Student: The target is a Caulobacteraceae protein containing a transcriptional coactivator p15 (PC4) C-terminal domain: MSGLPVTVRTLPLGDAAEVRLTLETVNNLARVDLRTWADDKLGAVVVRGPTKKGVSLPVEALPDLVAAVVEAEAKARALGLLEGQQ

The starting binder is an antibody Fv: VH: QVQLVQSGAEVKKPGASVKVSCKASGYTFNYHPINWVRQATGQGLEWMGGMYPLEGITGYAQKFQGRVTMTTNTAISTAYMELSSLRSEDTAVYYCVRKDFKAPDGDDDGYEDPWGQGTLVTVSS VL: QSVLTQPPSASGTPGQRVTISCSGSSSNIGINDVSWYQQLPGTAPKLLIYSNNKRPSGVPDRFSGSKSGTSASLAIGGLQSEDEADYYCAAWDDSVDPELVFGGGTRLTVL

Here is the predicted structure of the unmutated complex.
Amino acid sequence: MSGLPVTVRTLPLGDAAEVRLTLETVNNLARVDLRTWADDKLGAVVVRGPTKKGVSLPVEALPDLVAAVVEAEAKARALGLLEGQQ
Amino acid sequence: QVQLVQSGAEVKKPGASVKVSCKASGYTFNYHPINWVRQATGQGLEWMGGMYPLEGITGYAQKFQGRVTMTTNTAISTAYMELSSLRSEDTAVYYCVRKDFKAPDGDDDGYEDPWGQGTLVTVSS
Amino acid sequence: QSVLTQPPSASGTPGQRVTISCSGSSSNIGINDVSWYQQLPGTAPKLLIYSNNKRPSGVPDRFSGSKSGTSASLAIGGLQSEDEADYYCAAWDDSVDPELVFGGGTRLTVL
């Protein structure tokens, strides 16, 4: 698929790892992926790539996922779990 | 259903070069390094190097520096290993191997390093 | 001569537990994770153990790995005839230029 894969957002988890939200093609099907990316060796260099720790959903799930995340944020604020930022 | 399918056996003369291909399927090709490992008949395993398509980075074993080139064609999900100035001791089965990444403190269920079927390269005069 | 040292052979009878050692140094096993590969006759190697003691999907739990200091061990419990194969340990060696190194291999015979 043209234009895929693409990294939409990166969420840091310290120096050696991060969470990436990507759009990818697997077996000719477009998917949204939220996954830990971590460092490993390749000879004298360190490279970063996707681990098995994550989830992959059909891209058709995106509207429901957006709604779910918005609701989760609202519930987290109501429970006082989000500090400093509203 | 990760699969690595390699090109067929080759017979070469000393001083020639060989280029082995490894066609990948069942995963996002750019996101995983391909390593190359060889095994001479009746011998152990020897790492030659690896190539990470996403960053265009190679790492070669010192023994093969100057003789090996590892490349990819991402449009067709194919990795290549080219070995030049062949000698009889380069007679071996050459394998491509896909590398997974390990989460720092995570569950790595499903972690694997799938291997291609191997390509016999025979160097004889 | 391998950077990682394994016994060249090992044997056991069906149902027994067999261990295969892998001896390295502070520049490889001492600081880096160990993997183990199984190679059945006429086939490509297959990952058996990664991260010292973890099994990929499909590897029976009778295979286990461990690491202590600069040495590692593969244990095979409940030995079966299909376990007859060559076994290789592997680790990164961080000496001059980091390289992936393999043990010389252990040929396991099931008697």
């Amino acid at each position: 698929m043209s234009g895929l894969p693409v990294t939409v957002r990166t969420l840091p988890l310290g120096d050696a790892a991060e969470v990436r939200l990507t759009l990818e093609t697997v077996n000719n099907l477009a998917r949204v992926d939220l996954r830990t990316w971590a460092d490993d060796k390749l000879g004298a260099v360190v490279v970063r790539g996707p681990t098995k720790k994550g989830v992959s959903l059909p891209v058709e799930a995106l509207p429901d996922l957006v709604a779910a995340v918005v609701e989760a944020e609202a519930k987290a604020r109501a429970l006082g779990l989000l500090e400093g930022q509203q | 259903q990760v699969q690595l399918v390699q090109s067929g056996a080759e017979v070469k003369k000393p001083g020639a070069s060989v280029k082995v291909s490894c066609k990948a399927s069942g995963y996002t090709f750019n996101y995983h390094p391909i390593n190359w490992v060889r095994q001479a008949t009746g011998q152990g395993l020897e790492w030659m190097g690896g190539m990470y398509p996403l960053e265009g980075i190679t790492g070669y074993a010192q023994k093969f520096q100057g003789r090996v080139t590892m490349t990819t064609n991402t449009a067709i999900s194919t990795a290549y290993m080219e070995l030049s100035s062949l000698r009889s001791e380069d007679t071996a089965v050459y394998y491509c191997v896909r590398k997974d990444f390990k989460a720092p403190d995570g569950d790595d269920d499903g972690y694997e390093d799938p291997w291609g079927q191997g390509t016999l390269v025979t160097v004889s005069s | 001569q391998s950077v990682l040292t394994q016994p060249p052979s090992a044997s056991g009878t069906p149902g027994q537990r067999v261990t295969i050692s892998c001896s390295g140094s502070s520049s490889n096993i001492g600081i880096n994770d160990v993997s183990w590969y199984q190679q059945l006759p006429g086939t490509a190697p297959k990952l058996l153990i990664y991260s010292n003691n973890k099994r990929p999907s499909g590897v029976p739990d009778r295979f286990s790995g461990s690491k202590s200091g600069t040495s590692a061990s593969l244990a095979i419990g409940g030995l079966q005839s299909e376990d007859e194969a060559d076994y290789y340990c592997a680790a990164w060696d961080d000496s001059v230029d980091p390289e992936l190194v393999f043990g010389g291999g252990t040929r396991l015979t099931v008697l």

How does it sit on the target?

Tutor: Every structure and binding outcome here is computed, not measured. Binder residues carry HC or LC for heavy or light chain, numbered sequentially along each; all others are the target's.

HC F101, in CDR-H3, lies against D40 and the stretch from V47 to T51. In CDR-H1, HC Y31 meets P5, E24, W37 and P50, while CDR-H2 reaches W37, V45, V47 and R48. CDR-L3 covers K41 through A44. Salt bridges join HC K99 to D40, HC D100 to K52 and LC D94 to K41.

Student: HC D109, in CDR-H3, only grazes K52. What does HC D109->E do?

Tutor: Predicted affinity is about the same, so the starting design stays. The longer acid still only grazes K52, though HC D105 gains a salt bridge to K53.

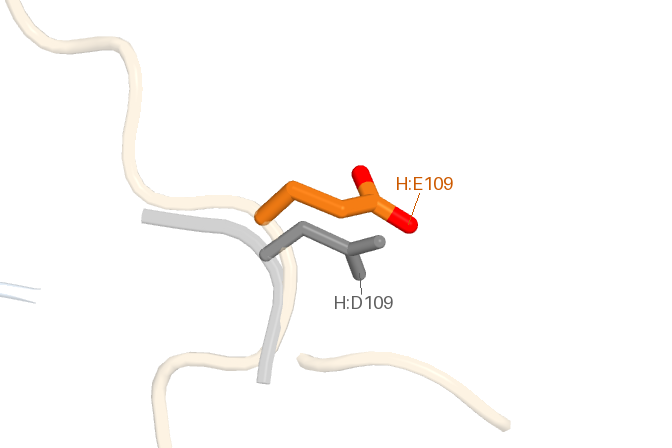
HC D109->E, with no target residue near enough to draw; close-ups show old side chains in gray, new ones in orange and target residues in blue. Dashes in these pictures mark polar contacts in a single prediction; some don't hold up in repeat predictions, and the text doesn't count them.

Student: What about HC F101->L with LC D94->Y, changing the ring along V47 to T51 and the acid paired with K41?

Tutor: This variant is predicted to bind far worse. No reliable pose emerges, so there are no new contacts to interpret, and neither edit can be singled out.

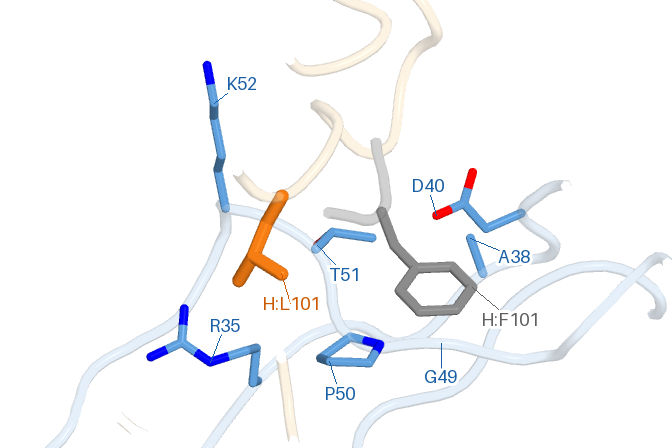
HC F101->L, with target residues including D40, G49, P50 and T51.

Student: HC H32, in CDR-H1, brushes P50. And HC H32->Y?

Tutor: It is computed to be roughly neutral and is not kept. Tyrosine rests more fully on P50, but that contact apparently adds little.

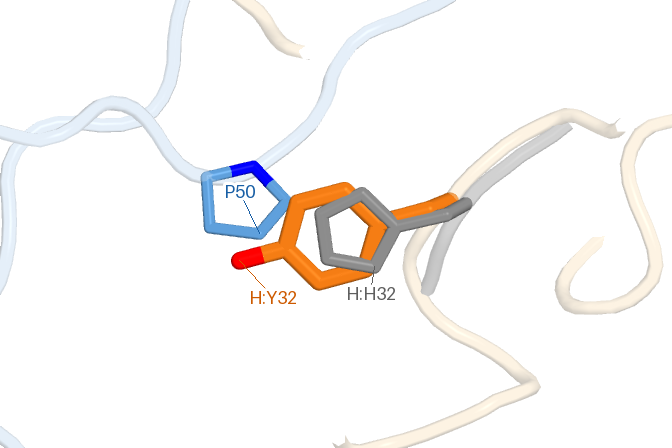
HC H32->Y beside target P50.

Student: How about HC F101->Q, again along V47 to T51, with LC P98->Y, where proline touches G43 and A44?

Tutor: Predicted affinity decreases. Glutamine hydrogen-bonds to the T51 backbone and touches K52, while tyrosine meets K41 and L42 and makes a backbone hydrogen bond with G43. The pose shifts and HC Y52 leaves R48, so the new contacts probably fail to repay those lost.

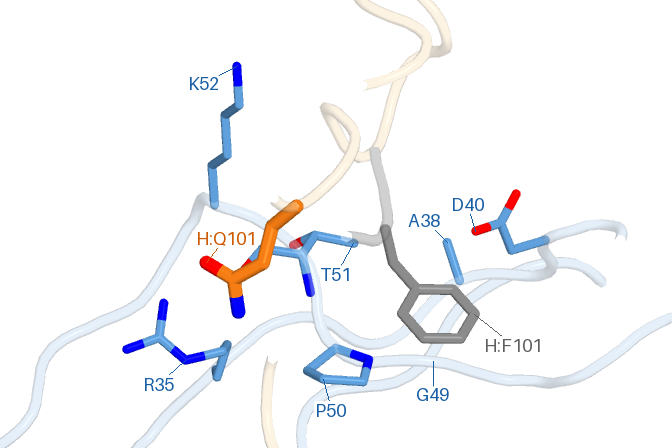
HC F101->Q, with target residues including P50, T51 and K52.

Student: HC G59, in CDR-H2, skims L42 and G43, and HC D113 has no lasting target contact. What of HC G59->L with HC D113->E?

Tutor: The pair is predicted to bind better, and both edits enter the best design so far. Leucine settles against L42, HC E113 still makes no steady contact, and HC E55 gains a hydrogen bond to the R48 backbone. Covering hydrophobic L42 is a plausible reason, though neither edit is tested alone.

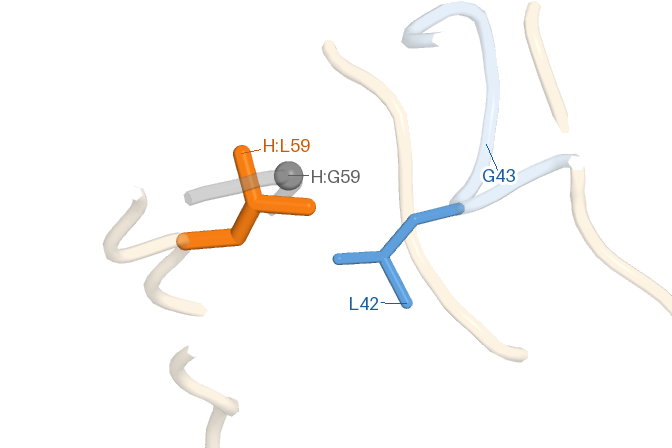
HC G59->L beside target L42 and G43.

Student: What if HC F101->T alone replaces the ring on D40 and V47 to T51?

Tutor: That is computed to be unfavorable. Threonine touches A38 and G49 through T51 and hydrogen-bonds to the P50 backbone, but loses D40, V47 and R48. A small polar group seemingly cannot replace the ring's broad coverage.

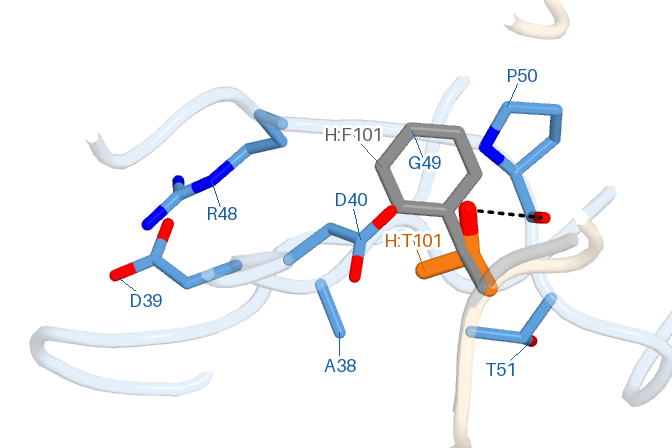
HC F101->T, with target residues including A38, G49, P50 and T51.

Student: LC W92, in CDR-L3, lies on L42 and G43. How does LC W92->E fare?

Tutor: It is predicted to bind worse. Glutamate keeps L42 and hydrogen-bonds to the G43 backbone, while HC Y52 and HC E55 lose their bonds to R48. An acid is probably a poorer cover for leucine than tryptophan is.

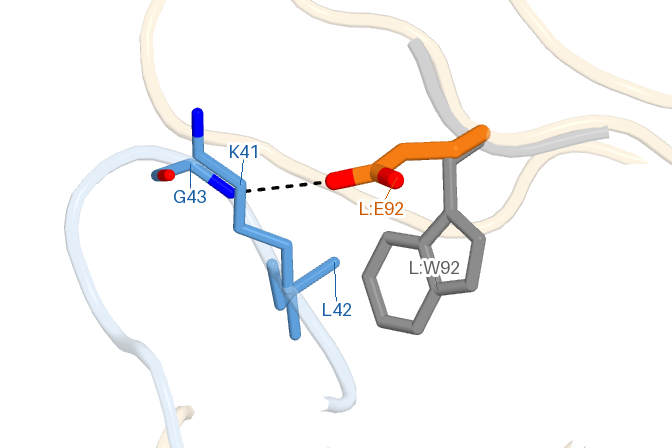
LC W92->E near target K41, L42 and G43, with the old binder laid onto the new pose.

Student: HC L54, in CDR-H2, leans on W37. What follows from HC L54->K?

Tutor: Predicted affinity decreases. Lysine still reaches W37 but brings its positive charge near R20, which suggests repulsion. HC E55 also loses its hold on V47 and R48.

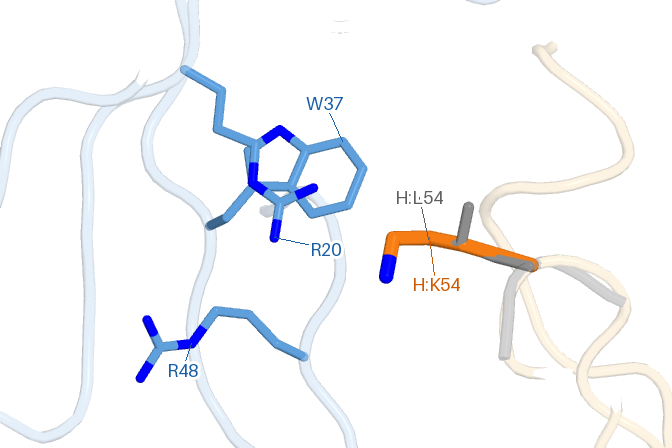
HC L54->K among target R20, W37 and R48.

Student: And HC F101->A with HC D105->E? The ring spans V47 to T51, and the aspartate just reaches K53.

Tutor: This variant is predicted to bind far worse. Alanine keeps only G49, plus a backbone hydrogen bond with P50, and the glutamate finds no steady partner. HC Y52 also leaves V47 and R48. Losing the ring likely matters, as with threonine, but the second edit may contribute.

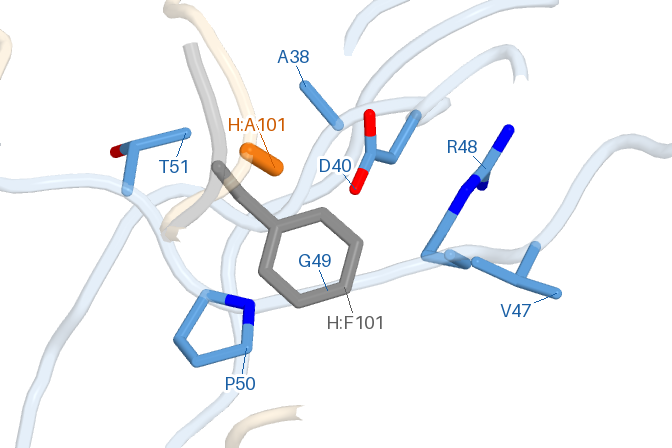
HC F101->A, with target A38, D40 and V47 through T51.

Student: HC H32 now rests on P50, and HC K99 forms a salt bridge with D40. What about HC H32->L with HC K99->H?

Tutor: Together they are computed to be unfavorable. Leucine keeps P50, but histidine gives up D40 and only brushes L42. Being shorter and mostly uncharged, it is a poor substitute for lysine in a salt bridge, which may explain the pair's result.

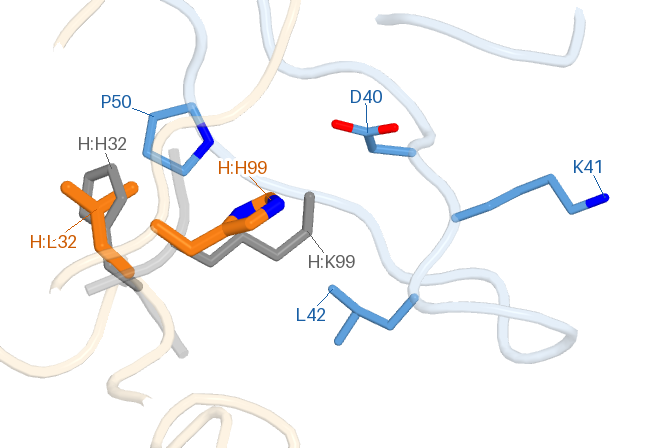
HC K99->H and HC H32->L, with target D40, K41, L42 and P50.

Student: HC L59 sits on L42, and HC R98 is near the like charge of K52. What do HC L59->E and HC R98->K do?

Tutor: Predicted affinity hardly moves, and neither is kept. Glutamate touches L42, G43 and V45 and hydrogen-bonds to the A44 backbone, while lysine leaves a positive charge beside K52. Reaching L42 may matter more than being strictly hydrophobic, unless the edits offset each other.

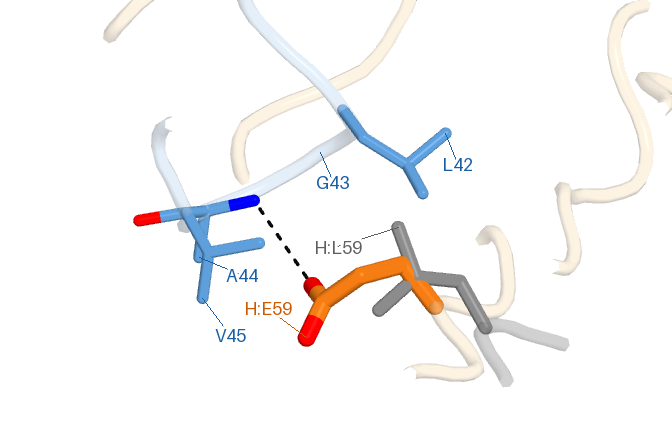
HC L59->E beside target L42, G43, A44 and V45.

Student: HC N30, in CDR-H1, makes glancing contact with P5. And HC N30->T?

Tutor: Predicted affinity increases, and the edit joins the best design so far. Threonine still only grazes P5. HC D105 gains a salt bridge to K53, but that also appears in variants that do not improve, so the contacts leave this result unexplained.

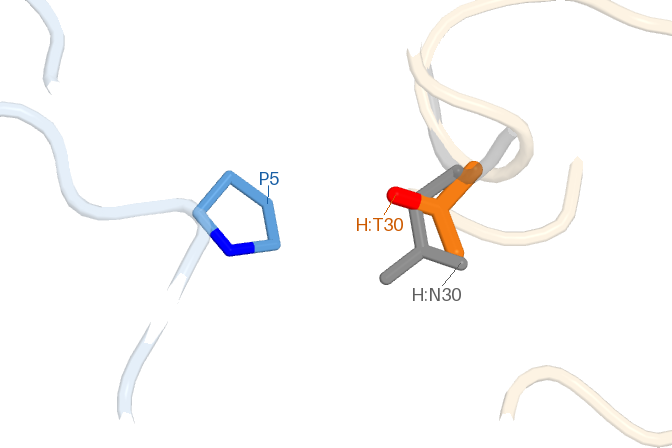
HC N30->T beside target P5.

Student: HC Y52 lies on V47 and R48, hydrogen-bonding to the R48 backbone, and HC D100 pairs with K52. What about HC Y52->F with HC D100->F?

Tutor: Predicted affinity decreases sharply. HC F52 touches L42 and V47 but has no hydroxyl for the hydrogen bond, and HC F100 merely skims D40 and K52. Either lost polar interaction could be responsible, or both.

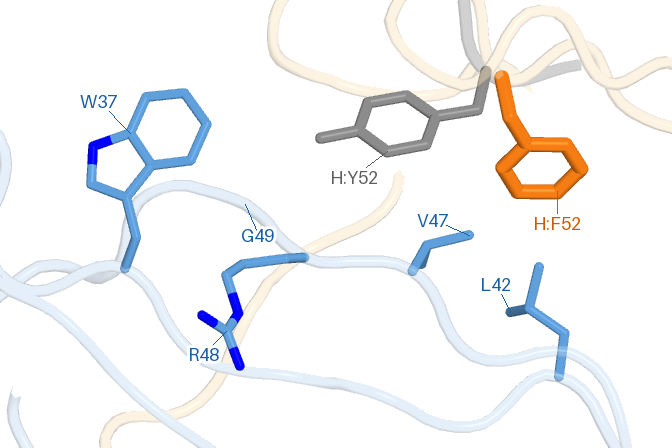
HC Y52->F among target W37, L42, V47, R48 and G49.

Student: Back at the leucine on W37, how does HC L54->F fare?

Tutor: It is predicted to bind far worse. The ring contacts both W37 and R20, so the contacts alone do not explain the drop. Since lysine also approaches R20, there may be little room for anything larger than leucine.

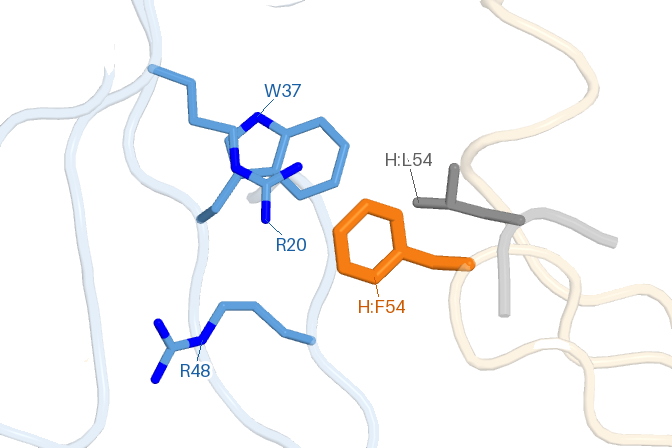
HC L54->F among target R20, W37 and R48.

Student: What does HC Y52->E do, replacing the tyrosine on V47 and R48?

Tutor: It is computed to be unfavorable. Glutamate only brushes L42 and V47 and loses R48, while neighboring HC L54 and HC E55 lose contacts too. The tyrosine probably helps seat the whole loop.

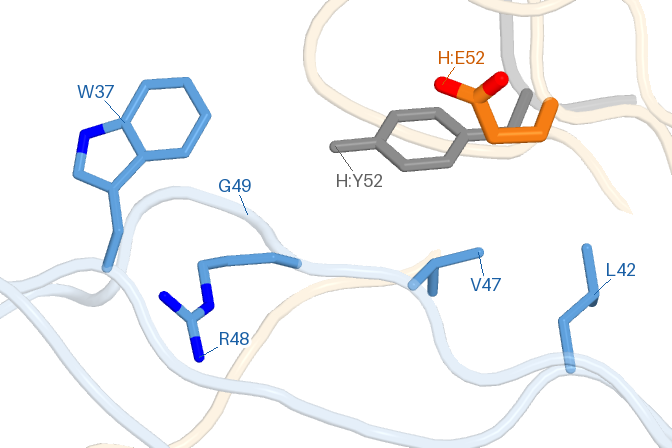
HC Y52->E among target W37, L42, V47, R48 and G49.

Student: And LC W92->H, at the tryptophan covering L42 and G43?

Tutor: This variant is predicted to bind worse. Histidine touches K41 instead, and LC D94 loses its hydrogen bond to the A44 backbone. Together with the glutamate result, this suggests the site prefers a large, mostly nonpolar ring.

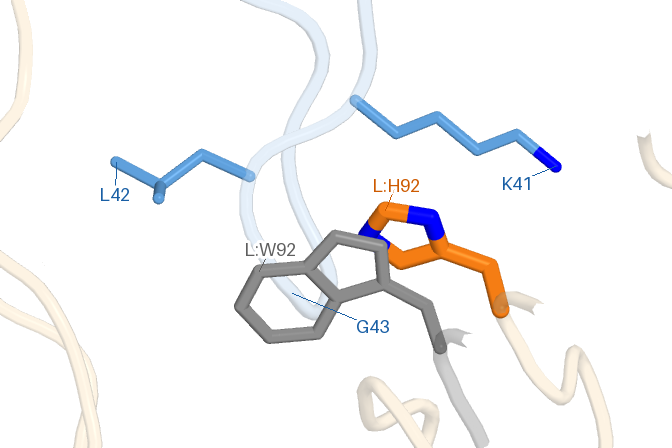
LC W92->H near target K41, L42 and G43.

Student: Which design is best overall?

Tutor: The one carrying HC G59->L, HC D113->E and HC N30->T: VH: QVQLVQSGAEVKKPGASVKVSCKASGYTFTYHPINWVRQATGQGLEWMGGMYPLEGITLYAQKFQGRVTMTTNTAISTAYMELSSLRSEDTAVYYCVRKDFKAPDGDDDGYEEPWGQGTLVTVSS VL: QSVLTQPPSASGTPGQRVTISCSGSSSNIGINDVSWYQQLPGTAPKLLIYSNNKRPSGVPDRFSGSKSGTSASLAIGGLQSEDEADYYCAAWDDSVDPELVFGGGTRLTVL

It is predicted to bind far better than the start, with a confidently modelled interface.

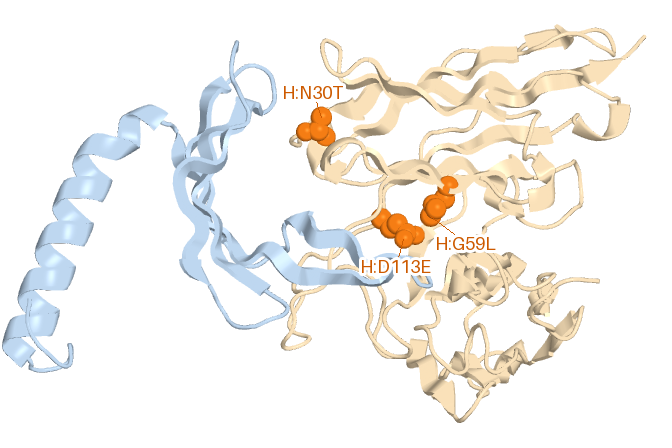
The final complex, with the target pale blue, the binder pale orange and side chains that differ from the start as orange spheres.

Student: So what does this target want from a binder?

Tutor: The predictions favor aromatic side chains along its strands: HC F101 across V47 to T51, HC Y52 with its hydroxyl available to the R48 backbone, and LC W92 over L42 and G43. They also favor a modest hydrophobic residue, HC L54, on W37. A side chain reaching L42 from HC position 59 probably helps, and threonine is preferred to asparagine at HC position 30 for unclear reasons.

Around that core, the favored design matches charges, with HC K99 and HC K102 facing D40 and CDR-H3 acids facing K52 and K53. The predictions argue against trading the aromatic residues for smaller or more polar ones, even for a new hydrogen bond, against bulk or positive charge near R20, and, less certainly, against breaking the salt bridges to D40 and K52.